Q: What are the two proteins, and how does the starting design sit?

A: The target is a glutaredoxin domain-containing protein from Micromonas, possibly just one domain of it: MTRLTGLVSGKIESNDVVVWAKSWCPYCDKVKALFQTMEVTHLAVDLDKFNEEKALVKVLTEMTGQRTVPNVFIGGAHVGGCDDTMALKESGELQRMLKDLGVSFKDDA

The starting binder is a nanobody: EVQLAESGGGLVEPGGSLRLSCAASGRFFSLLTLGWGRQAPGKQRELVATIDRSGSTDYVDSVKGRFTISRDNAKNTVYLQMNSLKPEDTAVYYCNAERGGVGRGALDSWGQGTQVTVSS

Predicted starting complex, target first:
């Protein structure tokens, strides 16, 4: 296991919600805003802020088959990108997953 | 971890039908890719039907038009409706669940199997 593979896996295992992102990406902003509006504790990692950006993208791609951002993990499970995350929200499944993890969130009333 | 429990197997005449069920326990059923594999005596297990998290299905040619995989996320259950059964469908049928991830989030699991026998 490479140092970068260990870093990626460690962040995913240590945080209930992880958003691998890039600081300029509008779809990443949409996913970050979703979790912010829901008041969900999450780790957002902007890959473009690292000298190792390309290597980190390669690690995530090898793990998941997804080379794009946002790249979302919940409870260590690979959720996918923006469309995948929004679909879980719309169906109520995102809220159920967060409840299963014991993660606090603000529901839309 | 996800645990898988198959049911619905049995003995059936050629041309008959059976419906298999697989109950999954554990987290994040909605993120699973689910499938049914089968293993006939003396053969390797083959995956015959899959359904992904979006509901998109895929089948091997030998069962297309006869078998239908479906899922019910509210009941954490995947089904295989088997119609027009043939003696060559005789096998132990196994439920499969896969999910990408890290540690507790990742999964590739198989059930204990249910016997389907199509009399000749």
């Amino acid at each position: 296991m490479t140092r970068l593979t260990g870093l990626v896996s460690g962040k995913i295992e240590s945080n209930d919600v992880v958003v691998w992102a890039k600081s300029w990406c509008p779809y990443c902003d949409k996913v970050k805003a979703l979790f912010q509006t829901m008041e969900v504790t999450h780790l957002a990692v902007d890959l473009d802020k690292f000298n190792e950006e390309k290597a980190l993208v390669k690690v995530l791609t090898e793990m998941t088959g997804q080379r794009t951002v946002p790249n979302v993990f919940i409870g260590g499970a690979h959720v996918g990108g923006c469309d995948d995350t929004m679909a879980l929200k719309e169906s109520g499944e995102l809220q159920r997953m967060l409840k299963d993890l014991g993660v606090s969130f603000k529901d839309d009333a | 971890e996800v645990q898988l429990a198959e049911s619905g197997g049995g003995l059936v005449e050629p041309g008959g039908s059976l419906r298999l069920s697989c109950a999954a326990s554990g987290r994040f059923f909605s993120l699973l890719t689910l499938g049914w594999g089968r293993q006939a005596p003396g053969k390797q297990r083959e995956l015959v039907a899959t359904i992904d998290r979006s509901g998109s299905t895929d089948y091997v040619d030998s069962v297309k038009g006869r078998f239908t995989i479906s899922r019910d996320n509210a009941k954490n259950t995947v089904y295989l409706q088997m119609n027009s059964l043939k003696p060559e469908d005789t096998a132990v049928y196994y439920c499969n669940a896969e999910r990408g991830g890290v540690g507790r989030g990742a999964l590739d699991s198989w059930g204990q199997g249910t016997q389907v026998t199509v009399s000749s």

Numbering is sequential along each chain. All structures and binding outcomes here are computed, not measured.

In CDR1, Phe28 and Leu31 lie against a hydrophobic patch around target Met97, while Ser30 hydrogen-bonds to target Glu93. Arg53 in CDR2 bonds to the backbone of target His78 and Val79. CDR3 follows the edge of that strand, with backbone hydrogen bonds from Gly100 to target His78 and from Val102 to target Gly76.

Q: Gly101 in CDR3 only grazes target Phe73, Gly76, Ala77 and His78. What does G101H do?

A: Predicted binding is greatly reduced. His101 finds no steady contact, Gly100 loses its backbone bond, and Val102 leaves target Ser9 and Ile12. The ring probably pushes the loop off the strand.

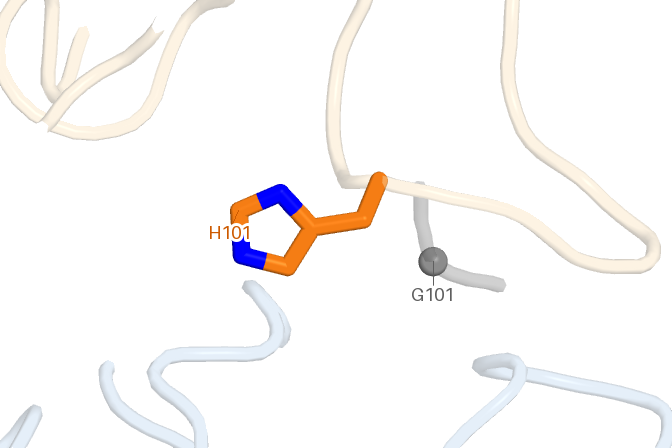
Close-up of G101H with the old binder laid onto the new pose, the old side chain gray and the new one orange; target residues, blue in these views, are too distant to be drawn. Here and below, any dashes link polar atoms that lie close in one sampled model; the text follows the consensus of the predictions, so the two can differ.

Q: Gly105, also in CDR3, brushes target Gly75, Gly76 and Ala77. What about G105T?

A: It scores far below the parent sequence, with no reliable pose. A branched side chain may not fit this close to the target's loop.

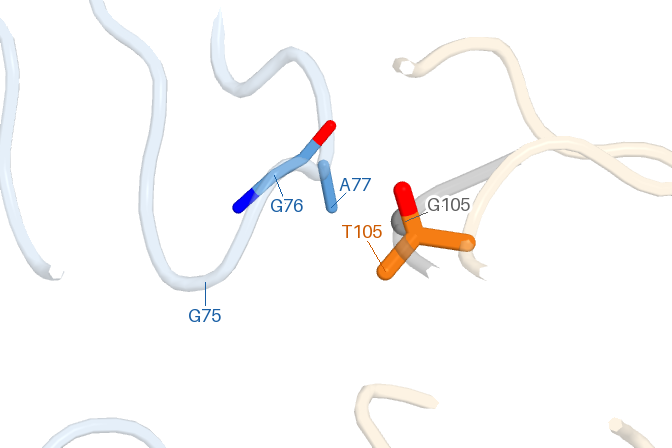
Close-up of G105T with target Gly75, Gly76 and Ala77.

Q: And G105R with A106S, where Ala106 has no steady target contact?

A: The pair is predicted to weaken binding. Arg105 bonds to the backbone of target Gly75 and rests on Gly76 and Ala77, Arg53 gains contact with target Val79, and Ser106 stays unengaged. The added contacts do not explain the loss.

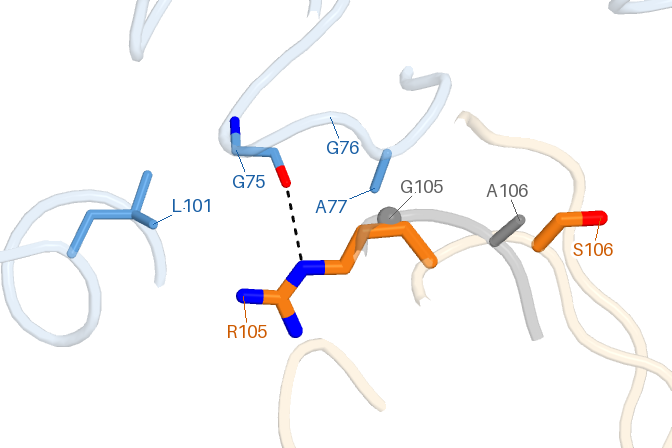
Close-up of G105R and A106S with target Gly75, Gly76, Ala77 and Leu101.

Q: What does G105D do at that same glycine?

A: The modelled interface deteriorates sharply, and no dependable pose emerges. As with threonine, the likely trouble is losing glycine's small size or backbone freedom.

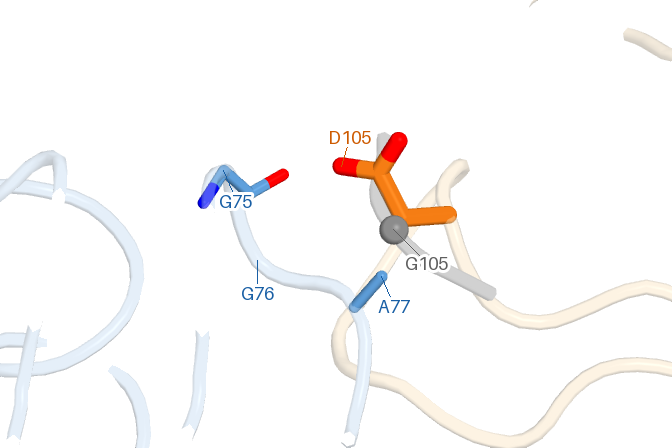
Close-up of G105D with target Gly75, Gly76 and Ala77.

Q: Binder Phe28 lies on target Gly75, Ala77, Met97 and Leu101. How does F28W fare?

A: Predicted binding is improved, and this variant becomes the parent sequence. Trp28 keeps the last three contacts and also touches and hydrogen-bonds to target Asp100. The indole seems to suit a hydrophobic patch with an acidic rim, offering both a broad face and a hydrogen-bond donor.

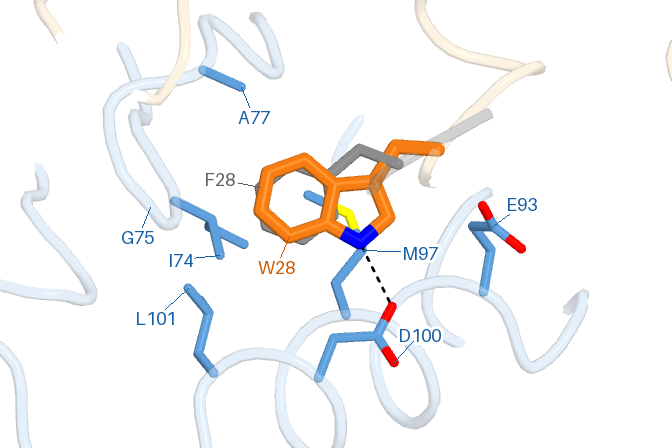
Close-up of F28W with target residues including Ala77, Met97, Asp100 and Leu101.

Q: Gly103 in CDR3 has only a glancing contact with target Glu13. What follows from G103D?

A: A large drop in predicted binding. Asp103 holds no steady contact, perhaps because the glutamate repels it or the turn needs glycine.

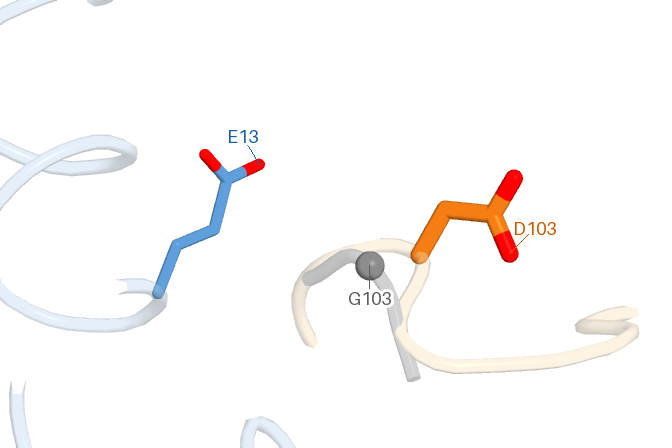
Close-up of G103D with target Glu13.

Q: What about G101P, at the glycine skimming target Phe73 and the strand edge?

A: This variant scores far below the parent sequence. Pro101 just reaches target Met63, the Gly100 backbone bond disappears, and Val102 leaves target Ser9 and Glu13. Like histidine, proline appears to disturb the loop's fit.

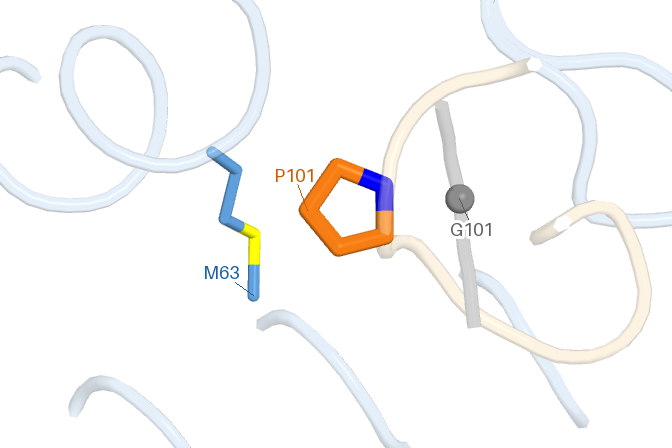
Close-up of G101P with target Met63, the old binder laid onto the new pose.

Q: Arg53 bonds to the target backbone at His78 and Val79, and Gly105 sits lightly by Gly75 to Ala77. What do R53H and G105D do together?

A: They are predicted to weaken binding greatly. His53 bonds to target Asp84 instead, Asp105 touches target Ala77, and Leu31 gains target Val79, while binder Arg27 loses target Asp100. G105D was already very costly alone, so the histidine's share is unclear.

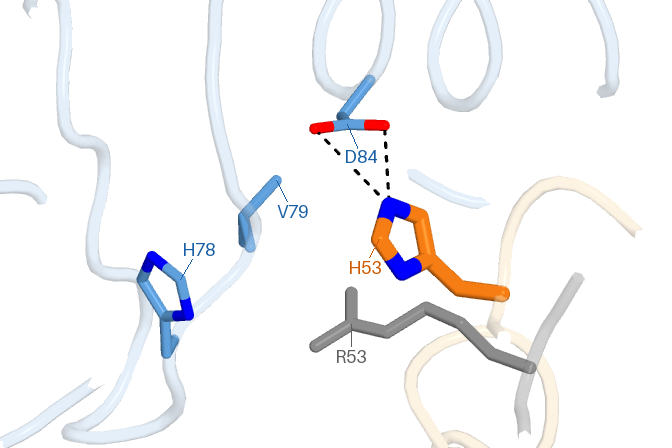
Close-up of R53H with target His78, Val79 and Asp84.

Q: How does G101T affect that light contact along the strand edge?

A: The modelled interface deteriorates badly. Thr101 only grazes target Met63. Binder Arg104 gains bonds to the backbone of target Glu13 and Asn15, but Gly100 and Val102 both lose their backbone bonds. Even a modest side chain seems to disrupt the pairing.

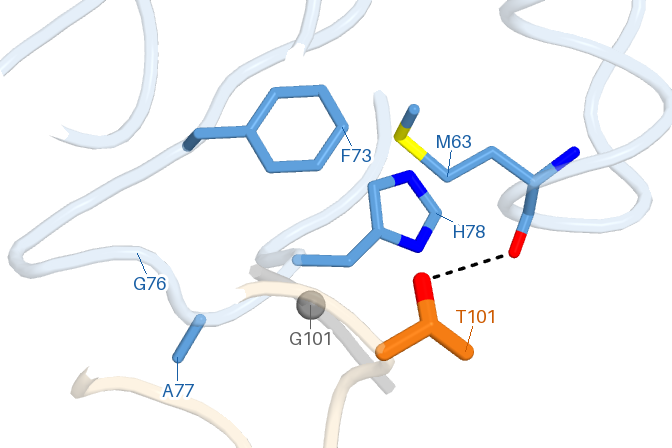
Close-up of G101T with target Met63, Phe73, Gly76, Ala77 and His78.

Q: Binder Gly100 pairs its backbone with target His78. What happens with G100I?

A: The modelled interface improves, and the mutation is carried forward. Ile100 keeps the backbone bond and adds packing against target Thr64 and His78. This position apparently has room for a side chain, and beta-branched residues favor extended backbones.

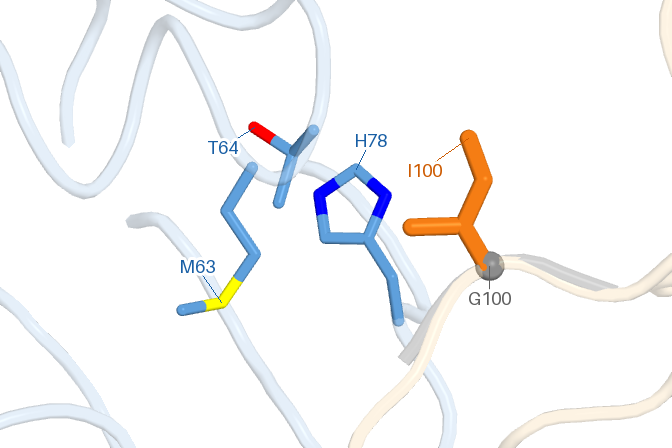
Close-up of G100I with target Met63, Thr64 and His78.

Q: Binder Ser30 hydrogen-bonds to target Glu93. What about S30H?

A: Predicted binding is essentially unchanged, so serine stays. His30 keeps the bond and leans on target Glu93 and Met97, with no evident benefit.

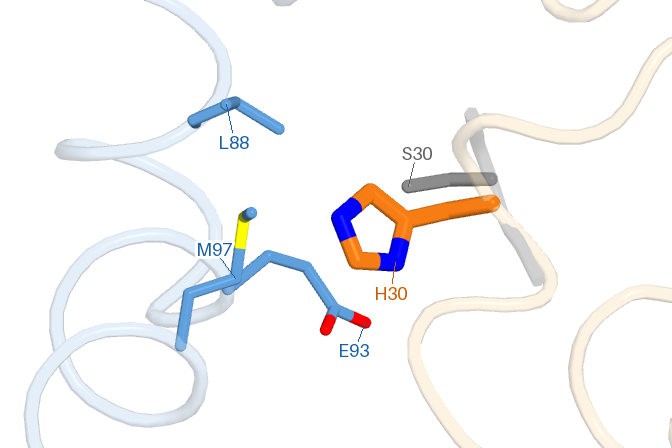
Close-up of S30H with target Leu88, Glu93 and Met97.

Q: Gly101 skims target Gly76 to His78, while Val102 nestles against target Ser9, Ile12, Glu13 and Met63. What comes of G101D with V102I?

A: Predicted binding is much reduced. Asp101 touches target Ala77, which binder Arg99 loses. Ile102 keeps the backbone bond to target Gly76 and trades Glu13 for Phe73. Earlier results make replacing Gly101 the likelier cause, though neither mutation is tested alone.

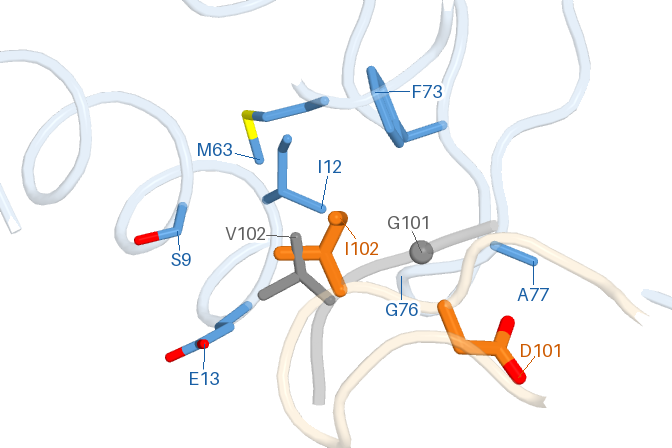
Close-up of G101D and V102I with target Ser9, Ile12, Glu13, Met63, Phe73, Gly76 and Ala77.

Q: Neither Ser54 in CDR2 nor Glu98 in CDR3 steadily touches the target. What do S54K and E98R do?

A: Together they score above the parent sequence, and both are kept. Lys54 forms a salt bridge with target Asp84, while Arg98 makes no steady contact. The bridge may help, as may more positive charge near an acidic site, but the two contributions cannot be separated.

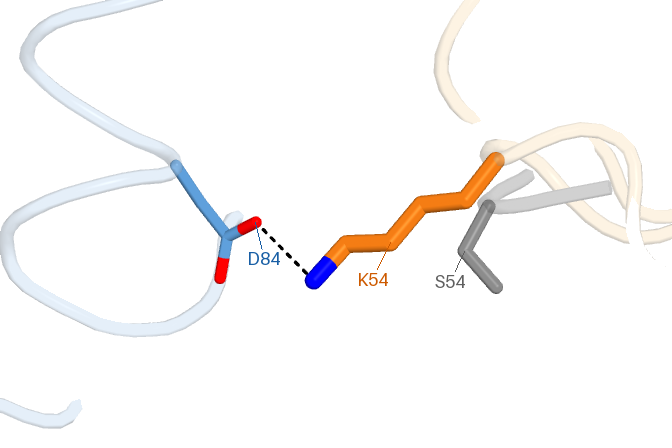
Close-up of S54K with target Asp84.

Q: Binder Leu31 rests on target Met97, and Arg99 on target Ala77. How about L31Y with R99G?

A: The variant scores far below the parent sequence and has no trustworthy pose. Tyrosine might crowd the patch, or glycine might remove support from CDR3; either could be responsible.

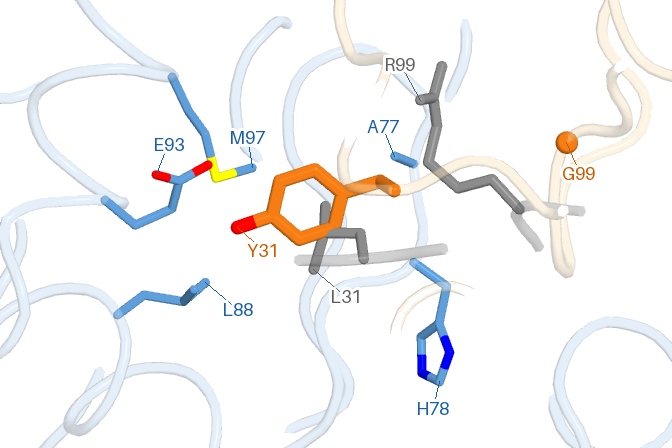
Close-up of L31Y and R99G with target Ala77, His78, Leu88, Glu93 and Met97.

Q: What does S30P do, at the serine bonded to target Glu93?

A: It scores about level with the parent sequence and is not adopted. Pro30 touches Glu93 without a hydrogen bond, suggesting that the bond is dispensable.

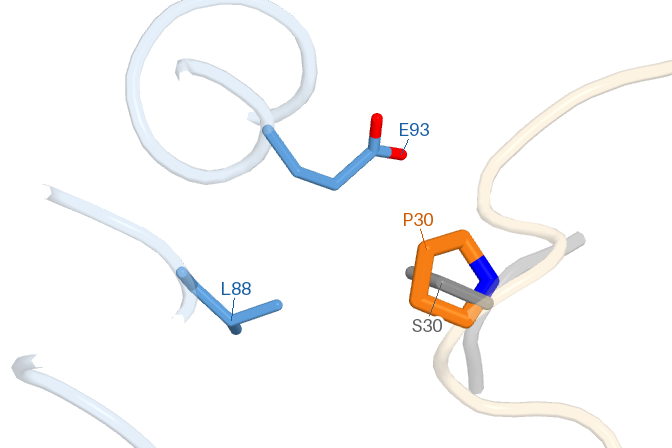
Close-up of S30P with target Leu88 and Glu93.

Q: Arg53 holds target His78 and Val79, and Gly105 now has a backbone bond to target Gly75. What about R53L with G105R?

A: Predicted binding is sharply reduced, and the pose shifts. Leu53 lies on target Val79 and Met97, and Arg105 on target Glu13. Binder Ser30 and Leu31 find new partners, but Trp28 loses target Ala77 and Met97, and Arg27 loses target Asp100. Giving up the hydrogen bonds at both mutated positions plausibly lets the binder slide.

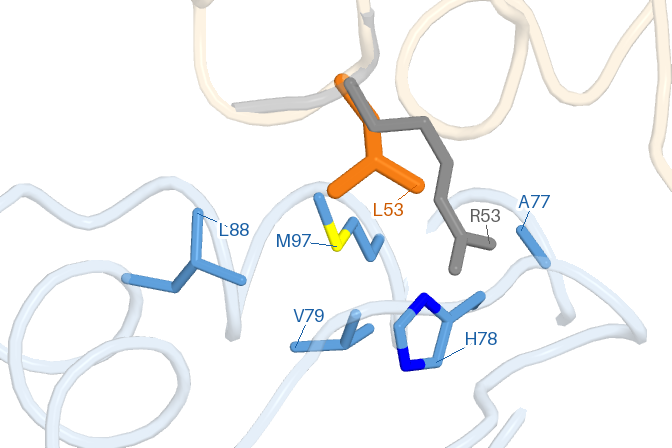
Close-up of R53L with target Ala77, His78, Val79, Leu88 and Met97, the old binder laid onto the new pose.

Q: Which design is best overall?

A: The one carrying F28W, S54K, E98R and G100I, which scores far above the start and has a confidently modelled interface: EVQLAESGGGLVEPGGSLRLSCAASGRWFSLLTLGWGRQAPGKQRELVATIDRKGSTDYVDSVKGRFTISRDNAKNTVYLQMNSLKPEDTAVYYCNARRIGVGRGALDSWGQGTQVTVSS

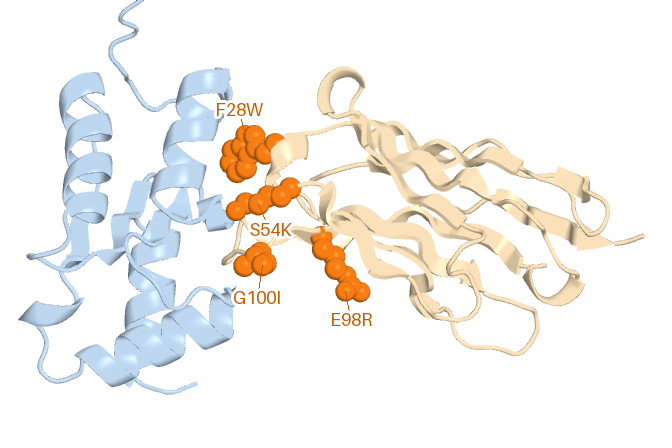
The whole final complex, with the target pale blue, the binder pale orange and side chains that differ from the start as orange spheres.

Q: What does this target want from a binder?

A: The predictions favor a CDR3 whose backbone pairs with target Gly75, Gly76 and His78, with hydrophobic Ile100 and Val102 packing alongside. They favor tryptophan at binder position 28, covering target Met97 and Leu101 and bonding to Asp100, with Leu31 beside it. The best design also places basic residues against backbone and acidic groups: Arg53 at target His78 and Val79, Lys54 (introduced with Arg98) at target Asp84, and Arg104 at target Asp16. Binder position 30 tolerates serine, histidine or proline.

The predictions argue against replacing binder Gly101 or Gly105, and against aspartate at 103. Changes to Leu31, Arg53, Arg99 and Val102 fared poorly, though only in pairs. Extra contacts appear to help only when the loop keeps its close fit to the target strand.